Client: What surface does this antibody Fv cover on its target, a RelE/ParE family toxin from a type II toxin-antitoxin system of Alphaproteobacteria?

Target: MSEVVFTATASRQWVKLAPQLRKRIGAKLEAFAQTGRGDIKKLKGQDGARLRVGDYRVIFYQESGDIVVVAVGHRRDIYD

Starting binder: VH: QVQLVQSGAEVKKPGSSVKVSCKASGGTFRYHEFHWVRQAPGQGLEYLGYILPVRDLINYNEKFKGRVTITADKSTSTAYMELSSLRSEDTAVYYCARDDPLKKGGFSLYWGQGTMVTVSS VL: DVVMTQSPLSLPVTLGQPASISCRSSQSLVYDGVQNGLYWFQQRPGQSPRRLIYKVSNRASGVPDRFSGSGSGTDFTLKISRVEAEDVGVYYCMQGLEDLLTFGQGTKLEIK

Computed backbone of the complex, before any changes:
């Protein structure tokens, strides 16, 4: 079973999101963890990926079946 | 097992700069944060800041008035901390510490051996 | 900045006796009603610090169960039920809730 864990930085970004947005993004992230399905795109030149949820992005890496979230935020902020 | 190996001790004059390196042997820069903490002789721990190299995300302790610069070289798995305009009160052991988010509870810091920086005229 | 204040700063203890260290934060470390951002570290003489307790009361892997943490909000305590010789060192509380970490001043534990 895949676990979703957050770096300290990603955790701080996560808790600053509105609760409804956390619920929506969390559901998509959990669905990806369980099924491998989602709006996923690999990061250029790295083994990490991003999950797109509307205007928001989750940047993550996979380690032994676990998902390590390194960033979460609005597309305008996370790619600058 | 990850080891953090820091650069050797340095003796510096006031007004100069020092750059301490922290190489992560057997580790990766994929998702780890690297924190910098110093300890003056006989004193407590003082936080300088951190970097998340995979995102080039950096935060500094404002107490250093912009004198601290934290960087990383992903190709060599090495983090750096540079402190400029050195003063005698900057004499301390400088530690790097790696946070592994896969360890329970957060801030499961693995600390380097420390780098003694002595600032004397 | 969140200020972390420890007491006592010096703690001489007889072997086998209990020890207690207090830590107070200038702001509540409870976030979103769920997470406490208080950590305890041990620094033995000549060594780098190591994590003892995470999120107020959880022992890190390999930490003996004679160590326990408690508290909430702004007031926290580290207890050692029976001090052993290997427990000599300096103990730091740390907040990890804000972007910048802050440490207490440290409590030096010595065997008297």
């Amino acid at each position: 079973m895949s676990e979703v864990v957050f770096t300290a930085t990603a955790s701080r970004q996560w808790v600053k999101l509105a609760p409804q947005l956390r619920k929506r993004i969390g559901a998509k992230l959990e669905a990806f963890a369980q099924t491998g399905r989602g709006d996923i795109k690999k990061l250029k030149g790295q083994d990490g990926a991003r999950l797109r949820v509307g205007d928001y992005r989750v940047i993550f890496y996979q380690e032994s079946g676990d998902i390590v979230v390194v960033a979460v935020g609005h597309r305008r902020d996370i790619y600058d | 097992q990850v080891q953090l190996v820091q650069s050797g001790a340095e003796v510096k004059k006031p007004g100069s700069s020092v750059k301490v390196s922290c190489k992560a042997s057997g580790g990766t820069f994929r998702y780890h944060e690297f924190h910098w903490v110093r300890q003056a002789p006989g004193q407590g721990l003082e936080y300088l800041g951190y970097i998340l190299p995979v995102r080039d995300l950096i935060n500094y302790n404002e107490k250093f008035k912009g004198r601290v610069t934290i960087t990383a070289d992903k190709s060599t798995s090495t983090a750096y901390m540079e402190l400029s305009s050195l003063r005698s009160e900057d004499t301390a052991v400088y530690y790097c510490a790696r946070d592994d988010p896969l360890k329970k509870g957060g801030f499961s810091l693995y600390w380097g051996q420390g780098t003694m920086v002595t600032v004397s005229s | 900045d969140v200020v972390m204040t420890q007491s006592p700063l010096s703690l001489p203890v007889t072997l086998g006796q209990p020890a207690s260290i207090s830590c107070r934060s200038s702001q509540s470390l409870v976030y979103d009603g769920v997470q406490n951002g208080l950590y305890w570290f041990q620094q033995r003489p000549g060594q780098s610090p190591r994590r003892l307790i995470y999120k107020v009361s959880n022992r890190a892997s390999g930490v003996p169960d004679r160590f326990s943490g408690s508290g909430s909000g702004t007031d926290f305590t580290l207890k050692i039920s029976r001090v052993e010789a290997e427990d000599v060192g300096v103990y730091y509380c740390m907040q990890g809730l804000e972007d910048l970490l802050t440490f207490g001043q440290g409590t030096k534990l010595e065997i008297k």

Consultant: It covers a helical stretch near the N-terminus, the neighbouring strands and a few loop residues. Every structure and binding outcome here comes from computation, not experiment. Numbering runs sequentially along each chain, without an antibody scheme. Binder residues carry VH or VL, and all others are the target's. Each round edits the best design so far, the incumbent.

Client: The first round pairs VH Y31→N with VL D99→S. Is it likely to gain or lose affinity?

Consultant: The tyrosine lies against target Y61, E63 and V68 and hydrogen-bonds to E63, while the aspartate forms a salt bridge with R12. The variant likely loses affinity. No reliable pose emerges, and either the missing ring or the missing charge could be responsible.

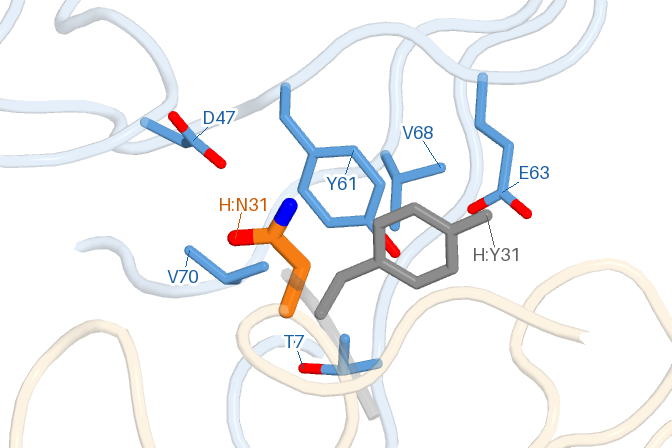
VH Y31→N near T7, D47, Y61, E63, V68 and V70, with the old side chain gray, the new one orange and target residues blue. Here and below, any dashes link polar atoms that lie close in one sampled model; the text follows the consensus of the predictions, so the two can differ.

Client: Would VH L52→Y loosen the binder's grip?

Consultant: The leucine, in CDR-H2, rests on target T9 and V70. Yes, the predicted grip loosens greatly. The binder cannot be placed with confidence, so a poor fit for tyrosine's hydroxyl-tipped ring is only a guess.

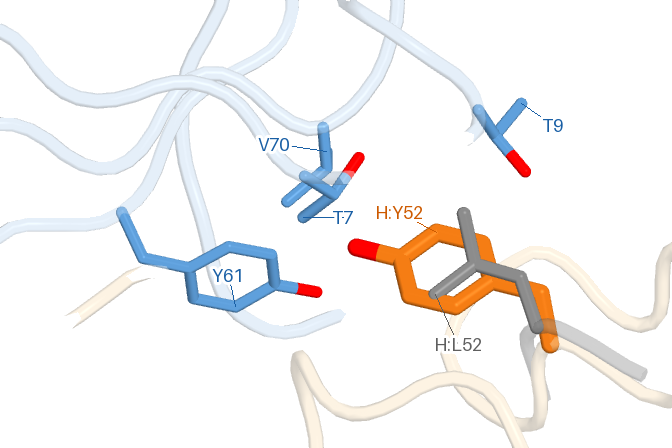
VH L52→Y beside target T7, T9, Y61 and V70.

Client: What does VH R30→L do to affinity?

Consultant: This CDR-H1 arginine forms salt bridges with target D47 and E63, touches Y61 and hydrogen-bonds to the Q62 backbone. Predicted affinity hardly changes. Leucine only grazes K44, and the pose shifts: VH Y31 leaves E63 and V68 for G48, and VH H32 engages Y61. These contacts may offset the lost bridges.

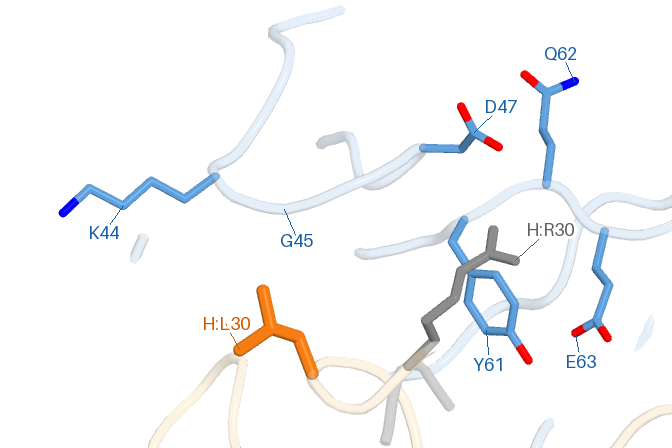
VH R30→L with target K44, D47, Y61, Q62 and E63.

Client: Evaluate VH L52→D plus VH R55→Y against the incumbent.

Consultant: The leucine contacts target T9 and V70; the arginine lies along I59, V70 and A71 and hydrogen-bonds to the I78 backbone. The pair probably underperforms by a wide margin, and has no dependable pose. A charge beside V70 could be costly, but so could losing the arginine.

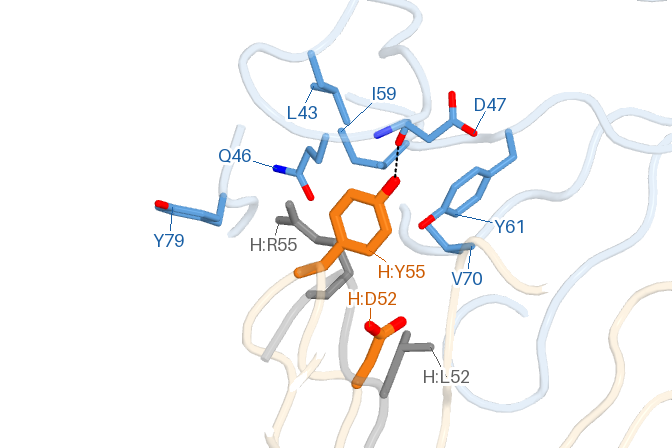
VH L52→D and VH R55→Y near target D47, I59, Y61 and V70.

Client: Would VL Y31→F bind better or worse?

Consultant: This CDR-L1 tyrosine leans on target V15 in the helix. Neither: modelled binding is about the same. Phenylalanine keeps that contact, suggesting that the hydroxyl adds little.

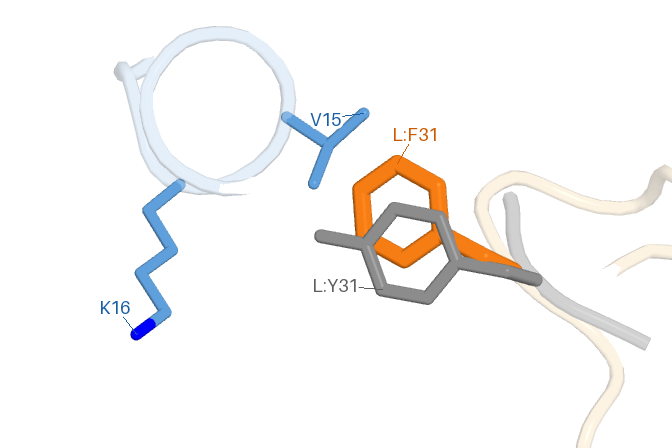
VL Y31→F beside target V15 and K16.

Client: Assess VH E33→V for a gain or loss of affinity.

Consultant: The glutamate, in CDR-H1, touches target A8 and hydrogen-bonds to both the backbone and side chain of T9. A loss is likely. The new pose is uncertain, but valine's side chain cannot make those bonds, a plausible cause.

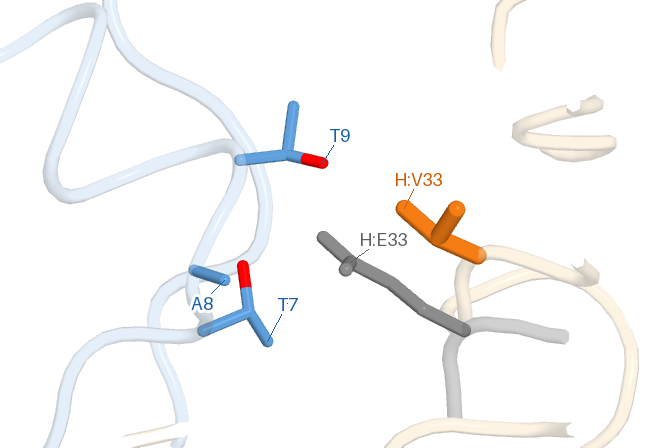
VH E33→V with target T7, A8 and T9.

Client: If VH R30→F were made, would the binder lose grip?

Consultant: That again removes the arginine bridging target D47 and E63. No, the grip is expected to hold. Phenylalanine meets Q46 in a shifted pose, and VH Y31 trades E63 and V68 for G48 and V70. Both replacements suggest that the interface can rearrange to do without this charge.

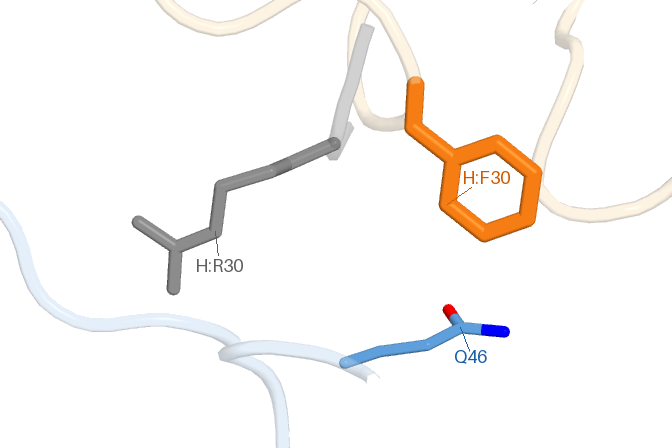
VH R30→F near target Q46, with the old binder laid onto the new pose.

Client: What does VH L52→F do to affinity?

Consultant: This is the leucine on target T9 and V70. The edit raises predicted affinity, and the variant replaces the starting design as incumbent. Phenylalanine keeps both contacts and adds T7, probably covering the threonine methyl groups and the valine more fully. Tyrosine's poor showing therefore seems to stem from its hydroxyl.

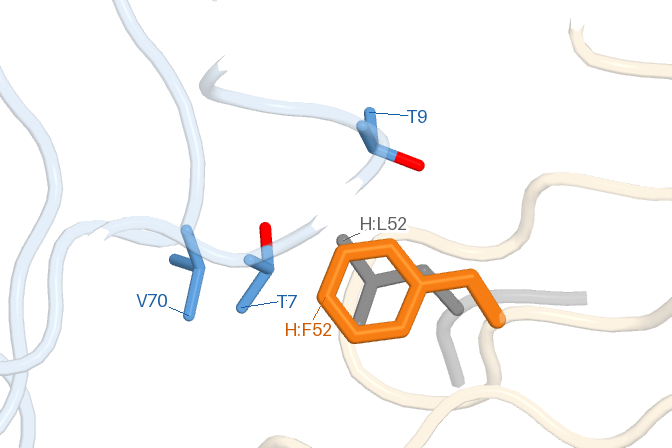
VH L52→F among target T7, T9 and V70.

Client: Evaluate VH D99→T with VH G105→F against this incumbent.

Consultant: Both sit in CDR-H3, where the aspartate just brushes target A8 and the glycine has no lasting contact. The pair probably outperforms the incumbent by far, and both edits carry forward. Threonine settles on A8, and phenylalanine on F6 and W14. VH T28 gains a hydrogen bond to E63, the VH G106 backbone gains one to S11, and VH P101 moves from T7 to V5. Added aromatic packing and removing a charge beside alanine could both help; neither edit is tested alone.

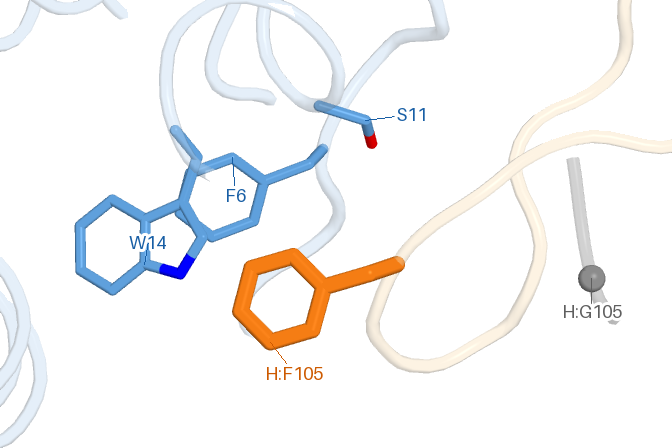
VH G105→F with target F6, S11 and W14, the old binder laid onto the new pose.

Client: Would VH H35→Y bind better or worse?

Consultant: This CDR-H1 histidine scarcely reaches target R12. Predicted binding is far worse. Tyrosine hydrogen-bonds to R12, and VH Y31 and VH E33 add contacts, while VH T28 loses E63 and VL Y31 loses K16. That exchange doesn't explain so large a drop.

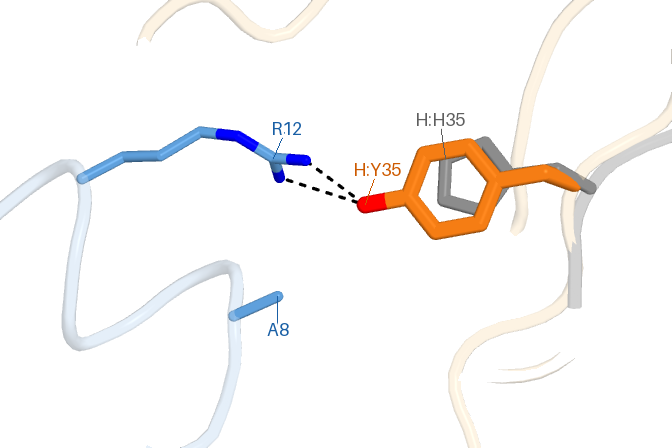
VH H35→Y beside target A8 and R12.

Client: Is VH Y31→F with VH F107→W likely to gain or lose affinity?

Consultant: In the incumbent, the tyrosine contacts target Y61, E63 and V68 without a hydrogen bond, and the CDR-H3 phenylalanine covers A8. A gain is likely, and this becomes the incumbent. Both new rings keep the same partners, though VH F105 loses W14 and VH G106 its bond to S11. Shedding an unpaired hydroxyl or covering A8 more broadly may help, but the contacts don't settle it.

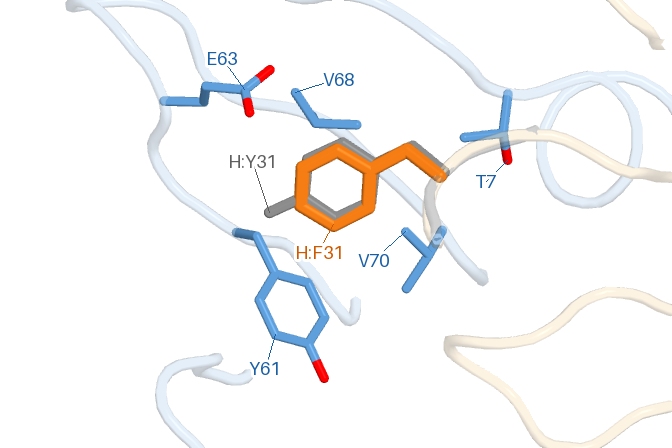
VH Y31→F with target T7, Y61, E63, V68 and V70.

Client: Would VL V34→L cost any grip?

Consultant: The valine, in CDR-L1, makes glancing contact with target R22. No, the modelled grip stays about the same. Leucine reaches both V15 and R22, but the extra contact apparently adds little, and the edit is not kept.

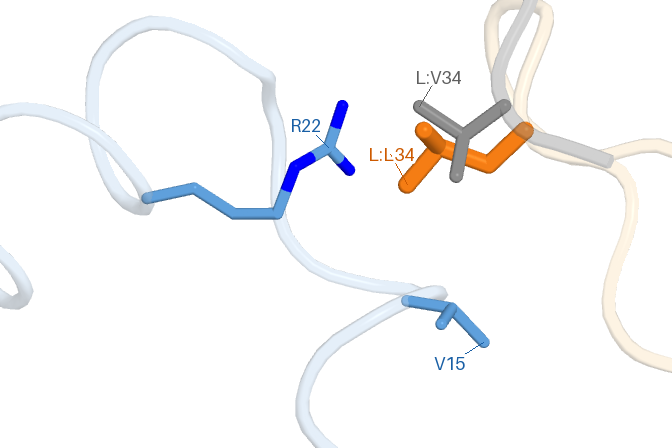
VL V34→L beside target V15 and R22.

Client: What happens to affinity with VH F52→I?

Consultant: The ring spans target T7, T9 and V70. Predicted affinity falls sharply. Isoleucine holds only T9; despite some gains elsewhere, VH R55 loses A71, and the backbones of VL G96 and VL E98 release R12. A shorter, branched side chain seems unable to span this patch.

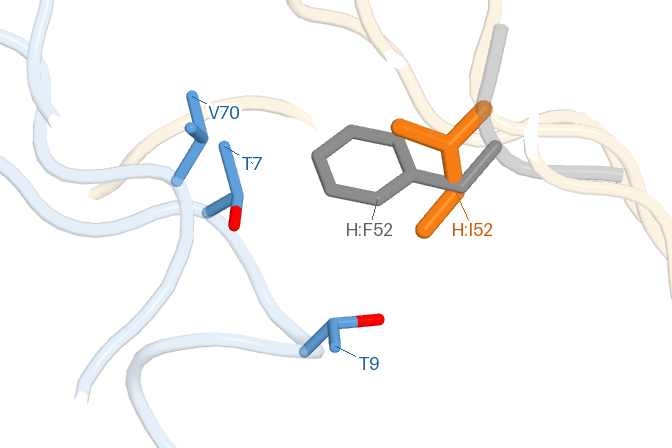
VH F52→I among target T7, T9 and V70.

Client: How does VH F105→Y compare with the incumbent?

Consultant: The phenylalanine sits against target F6. The variant probably matches the incumbent, which stays. Tyrosine retains F6, adds V4 and bonds to S11 through its backbone. This site appears to have room for a hydroxyl.

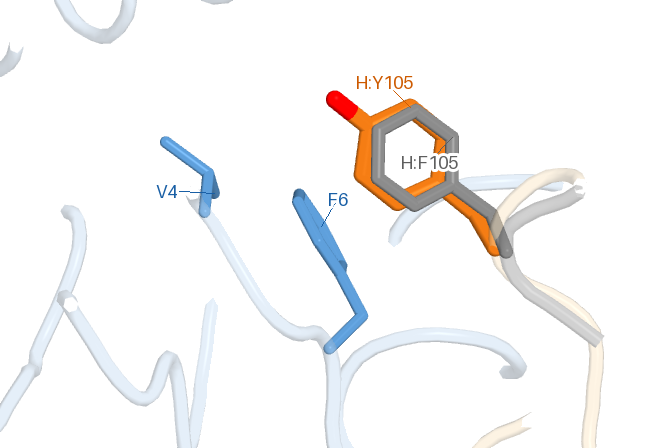
VH F105→Y beside target V4 and F6.

Client: Would VH W107→Q with VL G96→N bind better or worse?

Consultant: The tryptophan covers target A8, and the CDR-L3 glycine's backbone hydrogen-bonds to R12. Binding is predicted to be worse. Glutamine still touches A8 and asparagine bonds to R12, which loses VL E98 but gains a salt bridge with VL D99. Losing the broad ring may matter, as may disturbing the loop around R12.

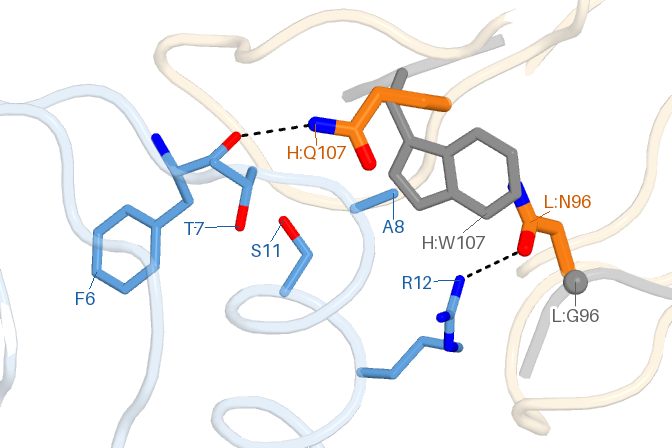
VH W107→Q and VL G96→N with target F6, T7, A8, S11 and R12.

Client: Assess whether VH T28→I gains or loses affinity.

Consultant: This CDR-H1 threonine hydrogen-bonds to target E63. Likely neither; affinity is expected to hold, and the incumbent stands. Isoleucine rests against E63 instead, so the bond looks replaceable.

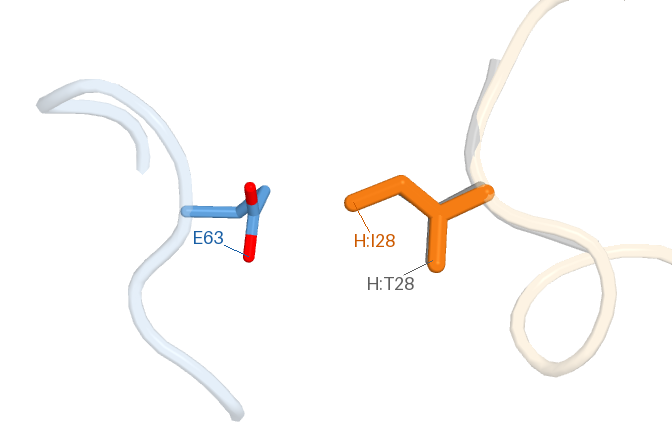
VH T28→I beside target E63.

Client: Would the grip loosen with VH E33→M and VH F52→V together?

Consultant: The glutamate bonds to target T9 and now forms a salt bridge with R12; the ring covers T7, T9 and V70. Yes, the computed grip is far looser, with no trustworthy pose. Earlier single edits at both positions suggest that each could contribute.

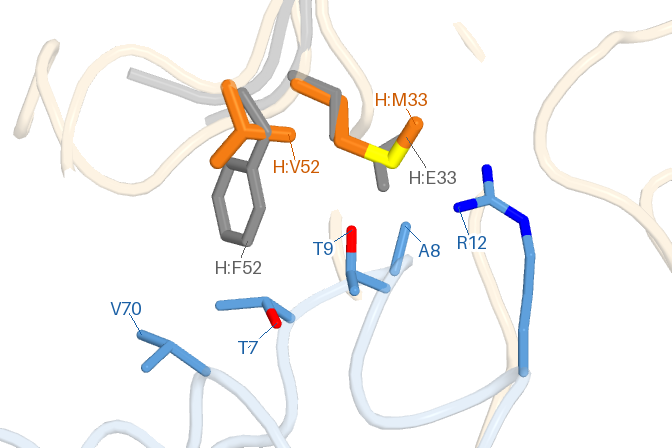
VH E33→M and VH F52→V near target T7, T9, R12 and V70, with the variant laid onto the earlier design's pose.

Client: What do VH P101→Q and VL D32→S do to affinity?

Consultant: The proline touches target V5, and the aspartate P19. They leave predicted affinity about where it is. Glutamine contacts V5 and T7, serine makes a backbone hydrogen bond with R22, and VH K104 engages V4 and F6. Losing proline's rigidity might offset these additions. Neither edit is kept.

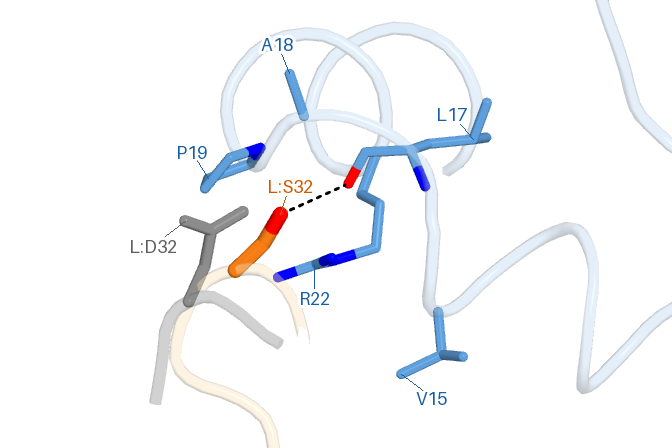
VL D32→S with target V15, L17, A18, P19 and R22.

Client: Which design ranks best overall?

Consultant: The incumbent from round eleven, predicted to bind far better than the start. It carries VH Y31→F, VH L52→F, VH D99→T, VH G105→F and VH F107→W, with VL unchanged.

Its sequence: VH: QVQLVQSGAEVKKPGSSVKVSCKASGGTFRFHEFHWVRQAPGQGLEYLGYIFPVRDLINYNEKFKGRVTITADKSTSTAYMELSSLRSEDTAVYYCARTDPLKKFGWSLYWGQGTMVTVSS VL: DVVMTQSPLSLPVTLGQPASISCRSSQSLVYDGVQNGLYWFQQRPGQSPRRLIYKVSNRASGVPDRFSGSGSGTDFTLKISRVEAEDVGVYYCMQGLEDLLTFGQGTKLEIK

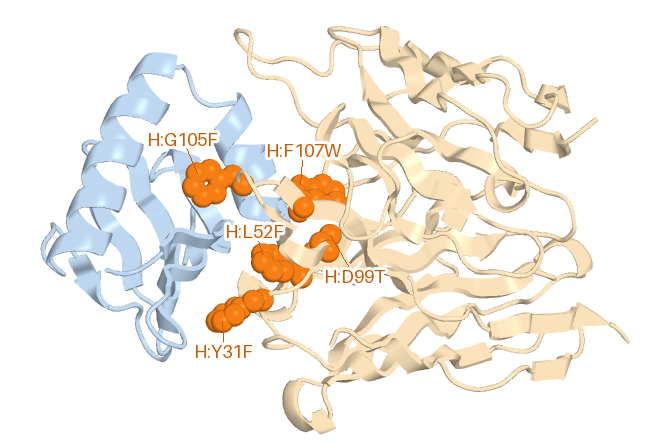
The whole final complex, with the target pale blue, the binder pale orange and side chains that differ from the start as orange spheres.

Client: So what does this target want from a binder?

Consultant: The predictions most clearly favor phenylalanine at VH 52, across target T7, T9 and V70, and glutamate at VH 33, bonding to T9 and R12. They also favor phenylalanine at VH 31 against Y61 and V68, phenylalanine or tyrosine at VH 105 against F6, and VH T99 and VH W107 over A8, though those gains come from paired edits. VL supplies contacts along the helix at R12, V15 and K16.

VH 28, VH 30, VL 31 and VL 34 tolerate the replacements tried. The predictions argue against tyrosine or isoleucine at VH 52, valine at VH 33 and tyrosine at VH 35. Overall, they favor well-fitted rings around a preserved polar anchor at target T9, and an extra contact alone is no assurance of a better design.